Researcher: The target is an Smr domain-containing protein from Gammaproteobacteria: MNDNDIITYCKPGLQKKRFQKLKNGALKIHFEIDLHGKTLAEANDFLDMHIPSLLEKNCNCGLIIHGKGYNSGPGGPKLKSFVQSYLIEHKDTLGFHSASPKDGGTGALYVLFKKHKEEENEKSI

The starting antibody Fv, numbered sequentially along each chain, is: VH: EVQLLESGGGLVQPGGSLRLSCAASGFTFDDYSMTWVRQAPGKGLEWVSSIGSLEINIYYADSVKGRFTISRDNSKNTLYLQMNSLRAEDTAVYYCAKEEVEGVPRRALDLWGRGTLVTVSS VL: DIQMTQSPSSLSASVGDRVTITCRASQSIDQVLNWYQQKPGKAPKLLIYAADDLESGVPSRFSGSGSGTDFTLTISSLQPEDFATYYCQQGYIPPYTFGQGTKLEIK

In silico complex, binder last:
Amino acid sequence: MNDNDIITYCKPGLQKKRFQKLKNGALKIHFEIDLHGKTLAEANDFLDMHIPSLLEKNCNCGLIIHGKGYNSGPGGPKLKSFVQSYLIEHKDTLGFHSASPKDGGTGALYVLFKKHKEEENEKSI
Amino acid sequence: EVQLLESGGGLVQPGGSLRLSCAASGFTFDDYSMTWVRQAPGKGLEWVSSIGSLEINIYYADSVKGRFTISRDNSKNTLYLQMNSLRAEDTAVYYCAKEEVEGVPRRALDLWGRGTLVTVSS
Amino acid sequence: DIQMTQSPSSLSASVGDRVTITCRASQSIDQVLNWYQQKPGKAPKLLIYAADDLESGVPSRFSGSGSGTDFTLTISSLQPEDFATYYCQQGYIPPYTFGQGTKLEIK
């Protein structure tokens, strides 16, 4: 995988218009996770620690920073590939796309997860 | 209305400690990443530390790592900087600043406080 | 860490002049570059974000350009109130470093 390669994924069933908004950075970003400088093991643990709680809060669209690898440590170019694989294998991932140049370009990506809503209990009480 | 107000600056001896506070008002504090920037007298701006709105991402300049701790209390709309083991080179005006979070993150600091002066001197 | 280098360190210019200040990043930051203005005794003020987007309320004589490593702030017709120090800042990878500043003196 090259530093400047676009990484992109659209799960079957995600509407084209919604994916186009994700790709263009037009969806509201609820969270930011920065993996820059982490080893693959550290990045895996960091994602496992934070993503479940973000999804419980319906922070389902975000920016993941993984870097490009020129000056990165052991997880540089491998970190980009790791994030791609991690997200593809995650049950709640609907899509992702490399960020726009104004949001980090090929060193970051936008990701969209499934929403998790509680039943109407919050409003009916 | 919309403002950031720093406090807690003052004169302190080398090796001492100080805690800066930044009170936010007029906007939803919980939605924004927050940043400390400092400026030594007659010098340029130096980024010191940032903390994400969800406290996931926390960063420090190398010059302050291990000595300074950034934190926030979203229930009080307050940002903090705990400064330990202070050195003469930490003498500066410390600004609290807000990152833009609506829409696509840009990491731009669109609101700044007036600053609070920290002087580290024998 | 990404080093941000501004040029020149200072300059003098007359009202009405076109002024150009440059900022160079030690590695590509795509377009994640912000510009600030600081007047003596005041906090900095955001002028331009994302390399070329003008912050609300900032006069249209200010403009930014660039991508990758080389960026430019331009003031198309200098006004007396533009006397200030200007800073670039990268928002690409923490630490989110500033350039050393460019002091603009108006003759």

Modeller: Every structure and binding outcome here comes from computation rather than measurement.

Researcher: Is heavy-chain Glu102Pro + light-chain Tyr92Asn predicted to retain less affinity than the starting design?

Modeller: No, it is expected to retain about the same, so the starting design stays. In CDR-H3, proline gives up the salt bridge to target Lys28. In CDR-L3, Tyr92 rests against target Gly104, whereas asparagine only grazes it and His36. Contacts to target Asp103 and Gly105 also fade elsewhere, so the contacts do not explain the tie.

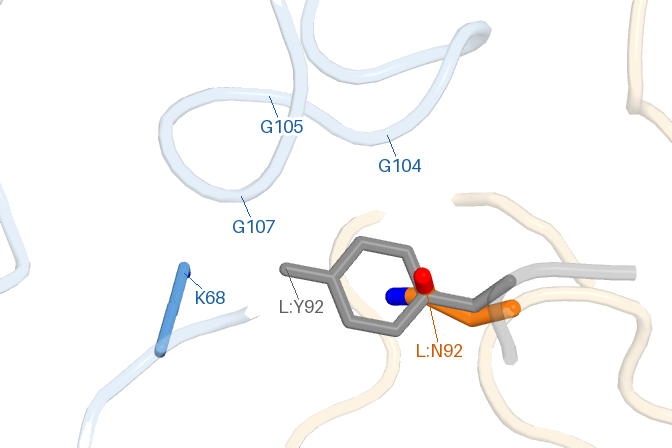
Light-chain Tyr92Asn, old side chain gray and new orange, with target Lys68, Gly104, Gly105 and Gly107 in blue. Dashes in these pictures mark polar contacts in a single prediction; a bond that most other predictions lack is treated as absent in the text.

Researcher: Does light-chain Gln31His reduce predicted binding?

Modeller: Yes, it reduces it. Gln31 in CDR-L1 lies along target loop residues Pro101 and Lys102, with a backbone-to-backbone hydrogen bond to Pro101. Histidine could make that bond too, so its stiffer ring may be the difficulty, but the variant has no reliable pose to confirm this.

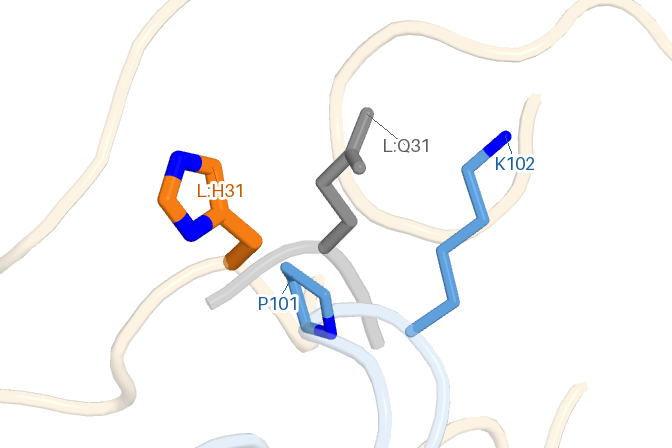
Light-chain Gln31His with target Pro101 and Lys102.

Researcher: Is light-chain Val32Tyr + Ala50Glu favourable?

Modeller: No, it is predicted to be unfavourable. Val32 in CDR-L1 sits against target Lys102 and Asp103, and Ala50 in CDR-L2 also meets Lys102. Both replacements are larger and might crowd that loop, even though glutamate complements lysine in charge. The variant's placement is uncertain, and neither mutation can be blamed alone.

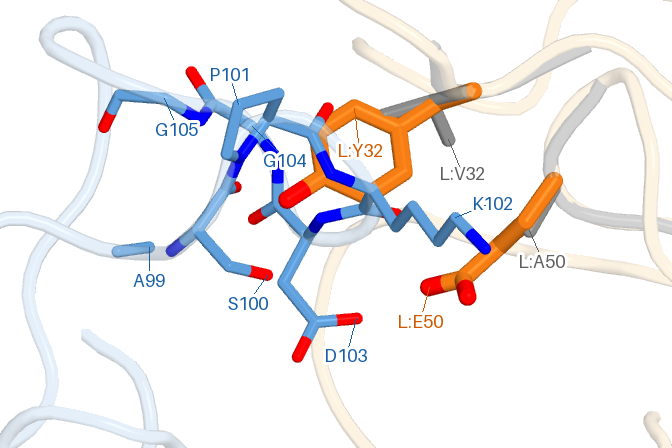
Light-chain Val32Tyr + Ala50Glu, laid onto the earlier design's pose, with target Ala99 through Gly105.

Researcher: True or false: heavy-chain Leu54Ile would outperform the best design so far.

Modeller: False, it is predicted to underperform. This CDR-H2 leucine only brushes target His30, Phe31, Leu54 and Cys59. Isoleucine branches closer to the backbone and could disturb the loop, but those faint contacts explain little, and the variant cannot be placed with confidence.

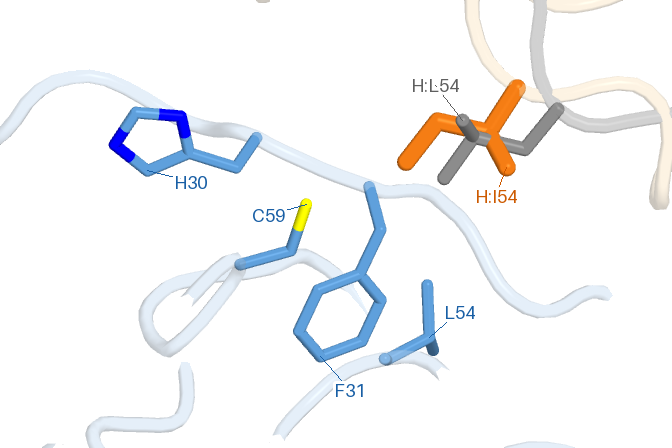
Heavy-chain Leu54Ile with target His30, Phe31, Leu54 and Cys59.

Researcher: Does the light-chain Tyr92Gln variant retain less affinity?

Modeller: No, it is predicted to hold more, and becomes the best design so far. Glutamine keeps tyrosine's contact with target Gly104 and adds a hydrogen bond to its backbone. Glycine leaves its backbone accessible, and glutamine may reach where the shorter asparagine does not. The gain comes although light-chain Asp30 loses its hydrogen bond to target Gly105 and light-chain Val32 loosens from target Lys102.

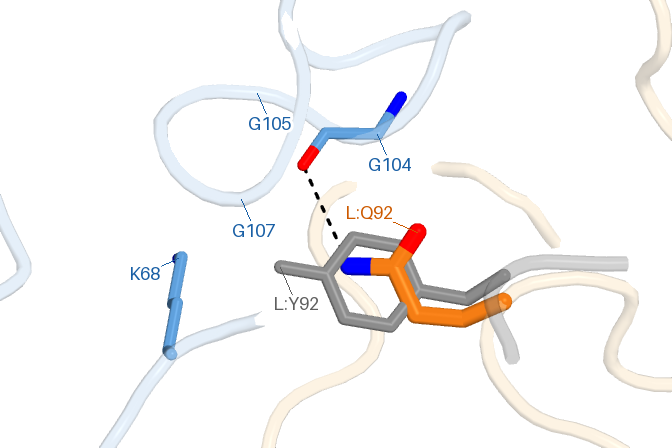
Light-chain Tyr92Gln with target Lys68, Gly104, Gly105 and Gly107.

Researcher: Does heavy-chain Tyr59Gln + light-chain Val32Asn reduce binding?

Modeller: Yes, the predicted drop is large. Tyr59 in CDR-H2 leans on target strand residue Asp34 and hydrogen-bonds to it, while Val32 now only skims target Pro101 through Gly104. Losing the tyrosine's ring and hydroxyl is a plausible cause, but the variant lacks a dependable pose and the mutations are not separated.

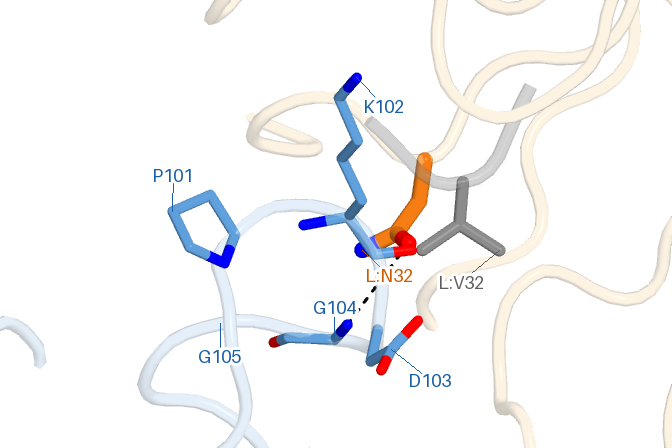
Light-chain Val32Asn with target Pro101 through Gly105.

Researcher: Is heavy-chain Val104Gly a favourable change?

Modeller: Yes, it is computed to be favourable, and we carry it forward. This CDR-H3 valine has only a glancing contact with target Asp103, and glycine has an equally faint one with target Ile29. The contacts do not account for the gain, though glycine may let the loop settle more comfortably.

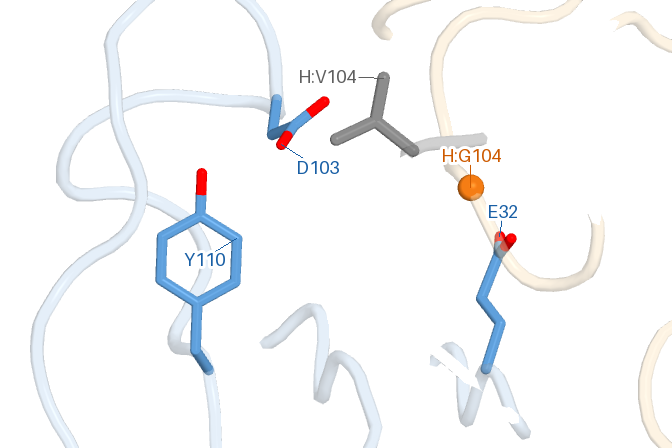
Heavy-chain Val104Gly with target Glu32, Asp103 and Tyr110.

Researcher: True or false: heavy-chain Glu102Pro + light-chain Asp30Ser would beat the best design so far.

Modeller: False, it is expected to fall short. Glu102 is by now marginal at the interface, as is its replacement. In CDR-L1, serine keeps Asp30's contact with target Pro101 but loses the salt bridge to Lys68, while light-chain Ala50 gains a backbone hydrogen bond to target Lys102. The missing charge is the likelier cause, although this step does not isolate it.

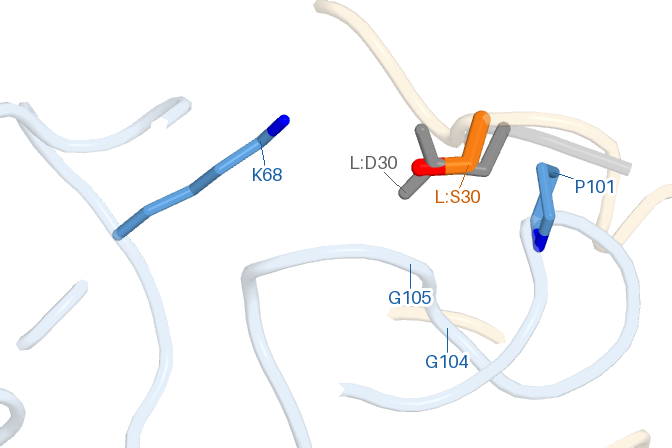
Light-chain Asp30Ser with target Lys68, Pro101, Gly104 and Gly105.

Researcher: Does heavy-chain Glu102Pro + Arg106Gly retain less affinity?

Modeller: Yes, far less in the prediction. Glu102 merely brushes target Ile29 and His30, but Arg106, also in CDR-H3, forms a salt bridge with target Asp103 that glycine cannot make. No trustworthy pose emerges, and either mutation could also reshape the loop.

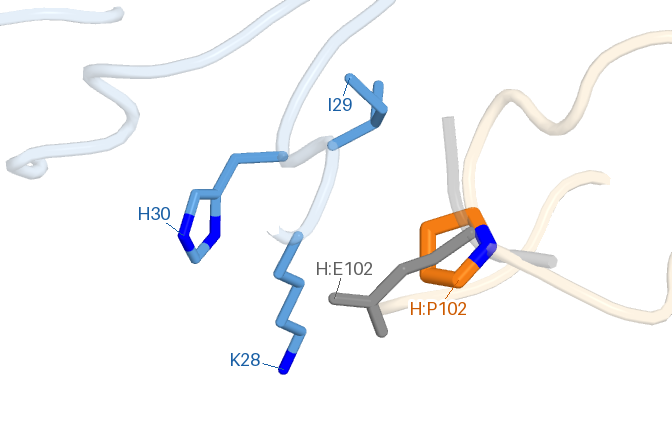
Heavy-chain Glu102Pro, laid onto the earlier design's pose, with target Lys28, Ile29 and His30.

Researcher: Does heavy-chain Arg106Gly alone reduce binding?

Modeller: Yes, predicted binding falls sharply, again without a reliable pose. This mutation is therefore enough for a large loss without the proline. The arginine's long, positive side chain, paired with target Asp103, appears to be an anchor.

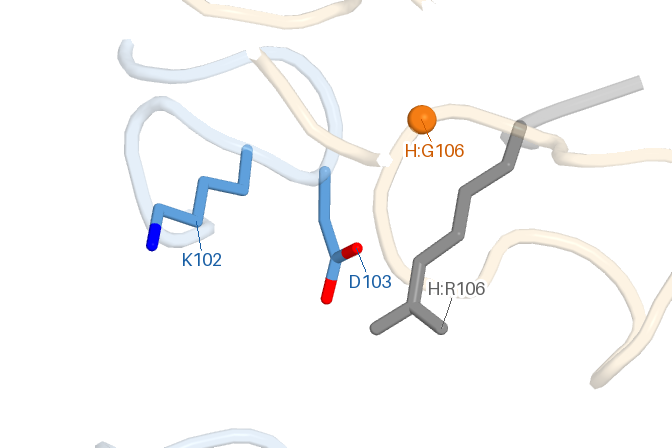
Heavy-chain Arg106Gly with target Lys102 and Asp103.

Researcher: Is heavy-chain Ser53Asn + Glu99Ser favourable?

Modeller: Yes, it is predicted to be, and both mutations join the best design so far. Ser53 in CDR-H2 has no lasting target contact, whereas the longer asparagine hydrogen-bonds to the backbone of target His30. Position 99 in CDR-H3 makes no consistent contact before or after. The new bond may explain the gain, but the credit belongs to the pair.

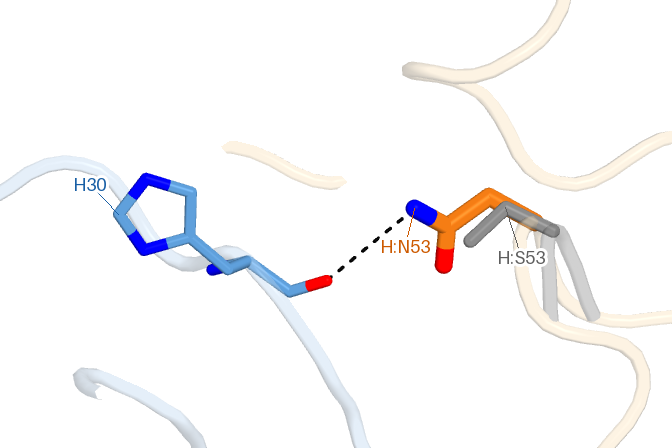
Heavy-chain Ser53Asn with target His30.

Researcher: True or false: light-chain Asp30Ser alone would outperform that design.

Modeller: False, it underperforms in the prediction. Serine still meets target Pro101 and adds contact with Gly104, including a hydrogen bond to its backbone, but the salt bridge to Lys68 disappears. Both variants with this serine fare worse, suggesting that the charge pair is worth more than a neutral hydrogen bond here.

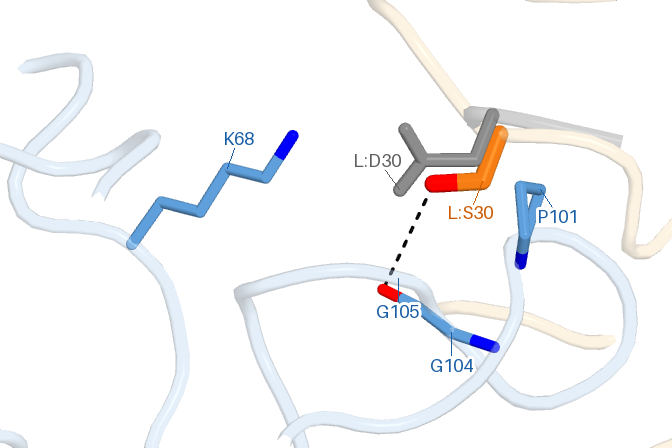
Light-chain Asp30Ser with target Lys68, Pro101, Gly104 and Gly105.

Researcher: Does heavy-chain Glu100Arg + Ala108Gly retain less affinity?

Modeller: No, it is expected to hold more, and both mutations are kept. Neither CDR-H3 position steadily touches the target, before or after. Elsewhere, heavy-chain Ile56 gains contact with target Ile33, and heavy-chain Glu102 settles against target His30 with a hydrogen bond, while heavy-chain Arg107 loses its salt bridge to target Glu32. The pair probably acts indirectly, through loop shape or charge.

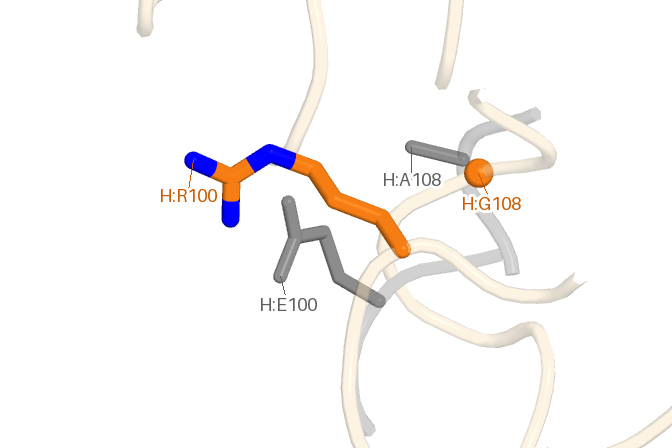
Heavy-chain Glu100Arg + Ala108Gly, with no target residue close enough to be drawn.

Researcher: Does light-chain Asp53Tyr reduce binding?

Modeller: Yes, predicted binding weakens. Asp53 in CDR-L2 forms a salt bridge with target Lys102, which tyrosine can only lie against. Light-chain Ala50 gains a backbone hydrogen bond to that lysine, but heavy-chain Arg106 loses its salt bridges to target Glu32 and Asp103. The aspartate may thus help position the wider interface.

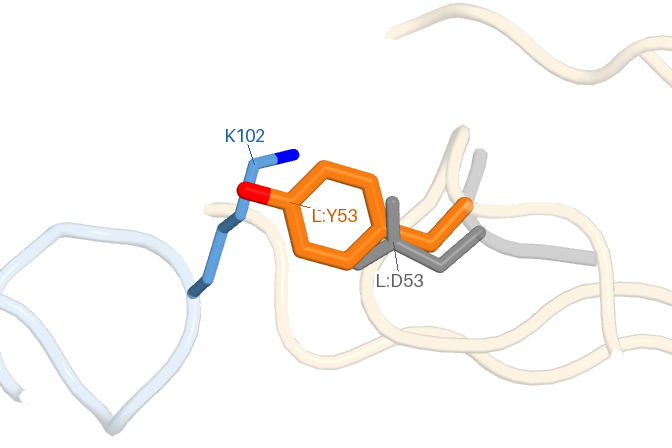
Light-chain Asp53Tyr with target Lys102.

Researcher: Which design is best overall?

Modeller: The one with heavy-chain Ser53Asn + Glu99Ser + Glu100Arg + Val104Gly + Ala108Gly and light-chain Tyr92Gln. It is predicted to bind far better than the start, with a confidently modelled interface. Its sequence is: VH: EVQLLESGGGLVQPGGSLRLSCAASGFTFDDYSMTWVRQAPGKGLEWVSSIGNLEINIYYADSVKGRFTISRDNSKNTLYLQMNSLRAEDTAVYYCAKSRVEGGPRRGLDLWGRGTLVTVSS VL: DIQMTQSPSSLSASVGDRVTITCRASQSIDQVLNWYQQKPGKAPKLLIYAADDLESGVPSRFSGSGSGTDFTLTISSLQPEDFATYYCQQGQIPPYTFGQGTKLEIK

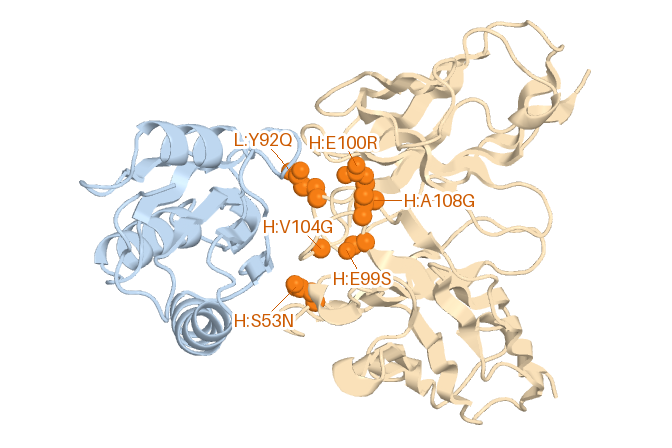
The final complex, target pale blue and binder pale orange, with side chains that differ from the start as orange spheres.

Researcher: What does this target want from a binder?

Modeller: The predictions favour complementary charges. Light-chain Asp30 pairs with target Lys68, and light-chain Asp52 and Asp53 with target Lys102. On the heavy chain, Arg106 bridges target Glu32 and Asp103, Arg107 also meets Asp103, and Glu102 pairs with target Lys28.

In CDR-H2, they favour hydrophobic side chains at heavy-chain Leu54 and Ile56, the latter against target Ile33 and helix residues Phe46, His50 and Leu54. Beside them, heavy-chain Asn53 and Asn57 hydrogen-bond to the target's backbone, and heavy-chain Tyr59 to target Asp34. Glutamine suits light-chain 31 and 92, although Gln92's bond is not evident in the final model, and glycine suits heavy-chain 104.

The predictions argue against removing the charge of heavy-chain Arg106 or light-chain Asp30 or Asp53, against isoleucine at heavy-chain 54 or histidine at light-chain 31, and against enlarging light-chain Val32 and Ala50 together.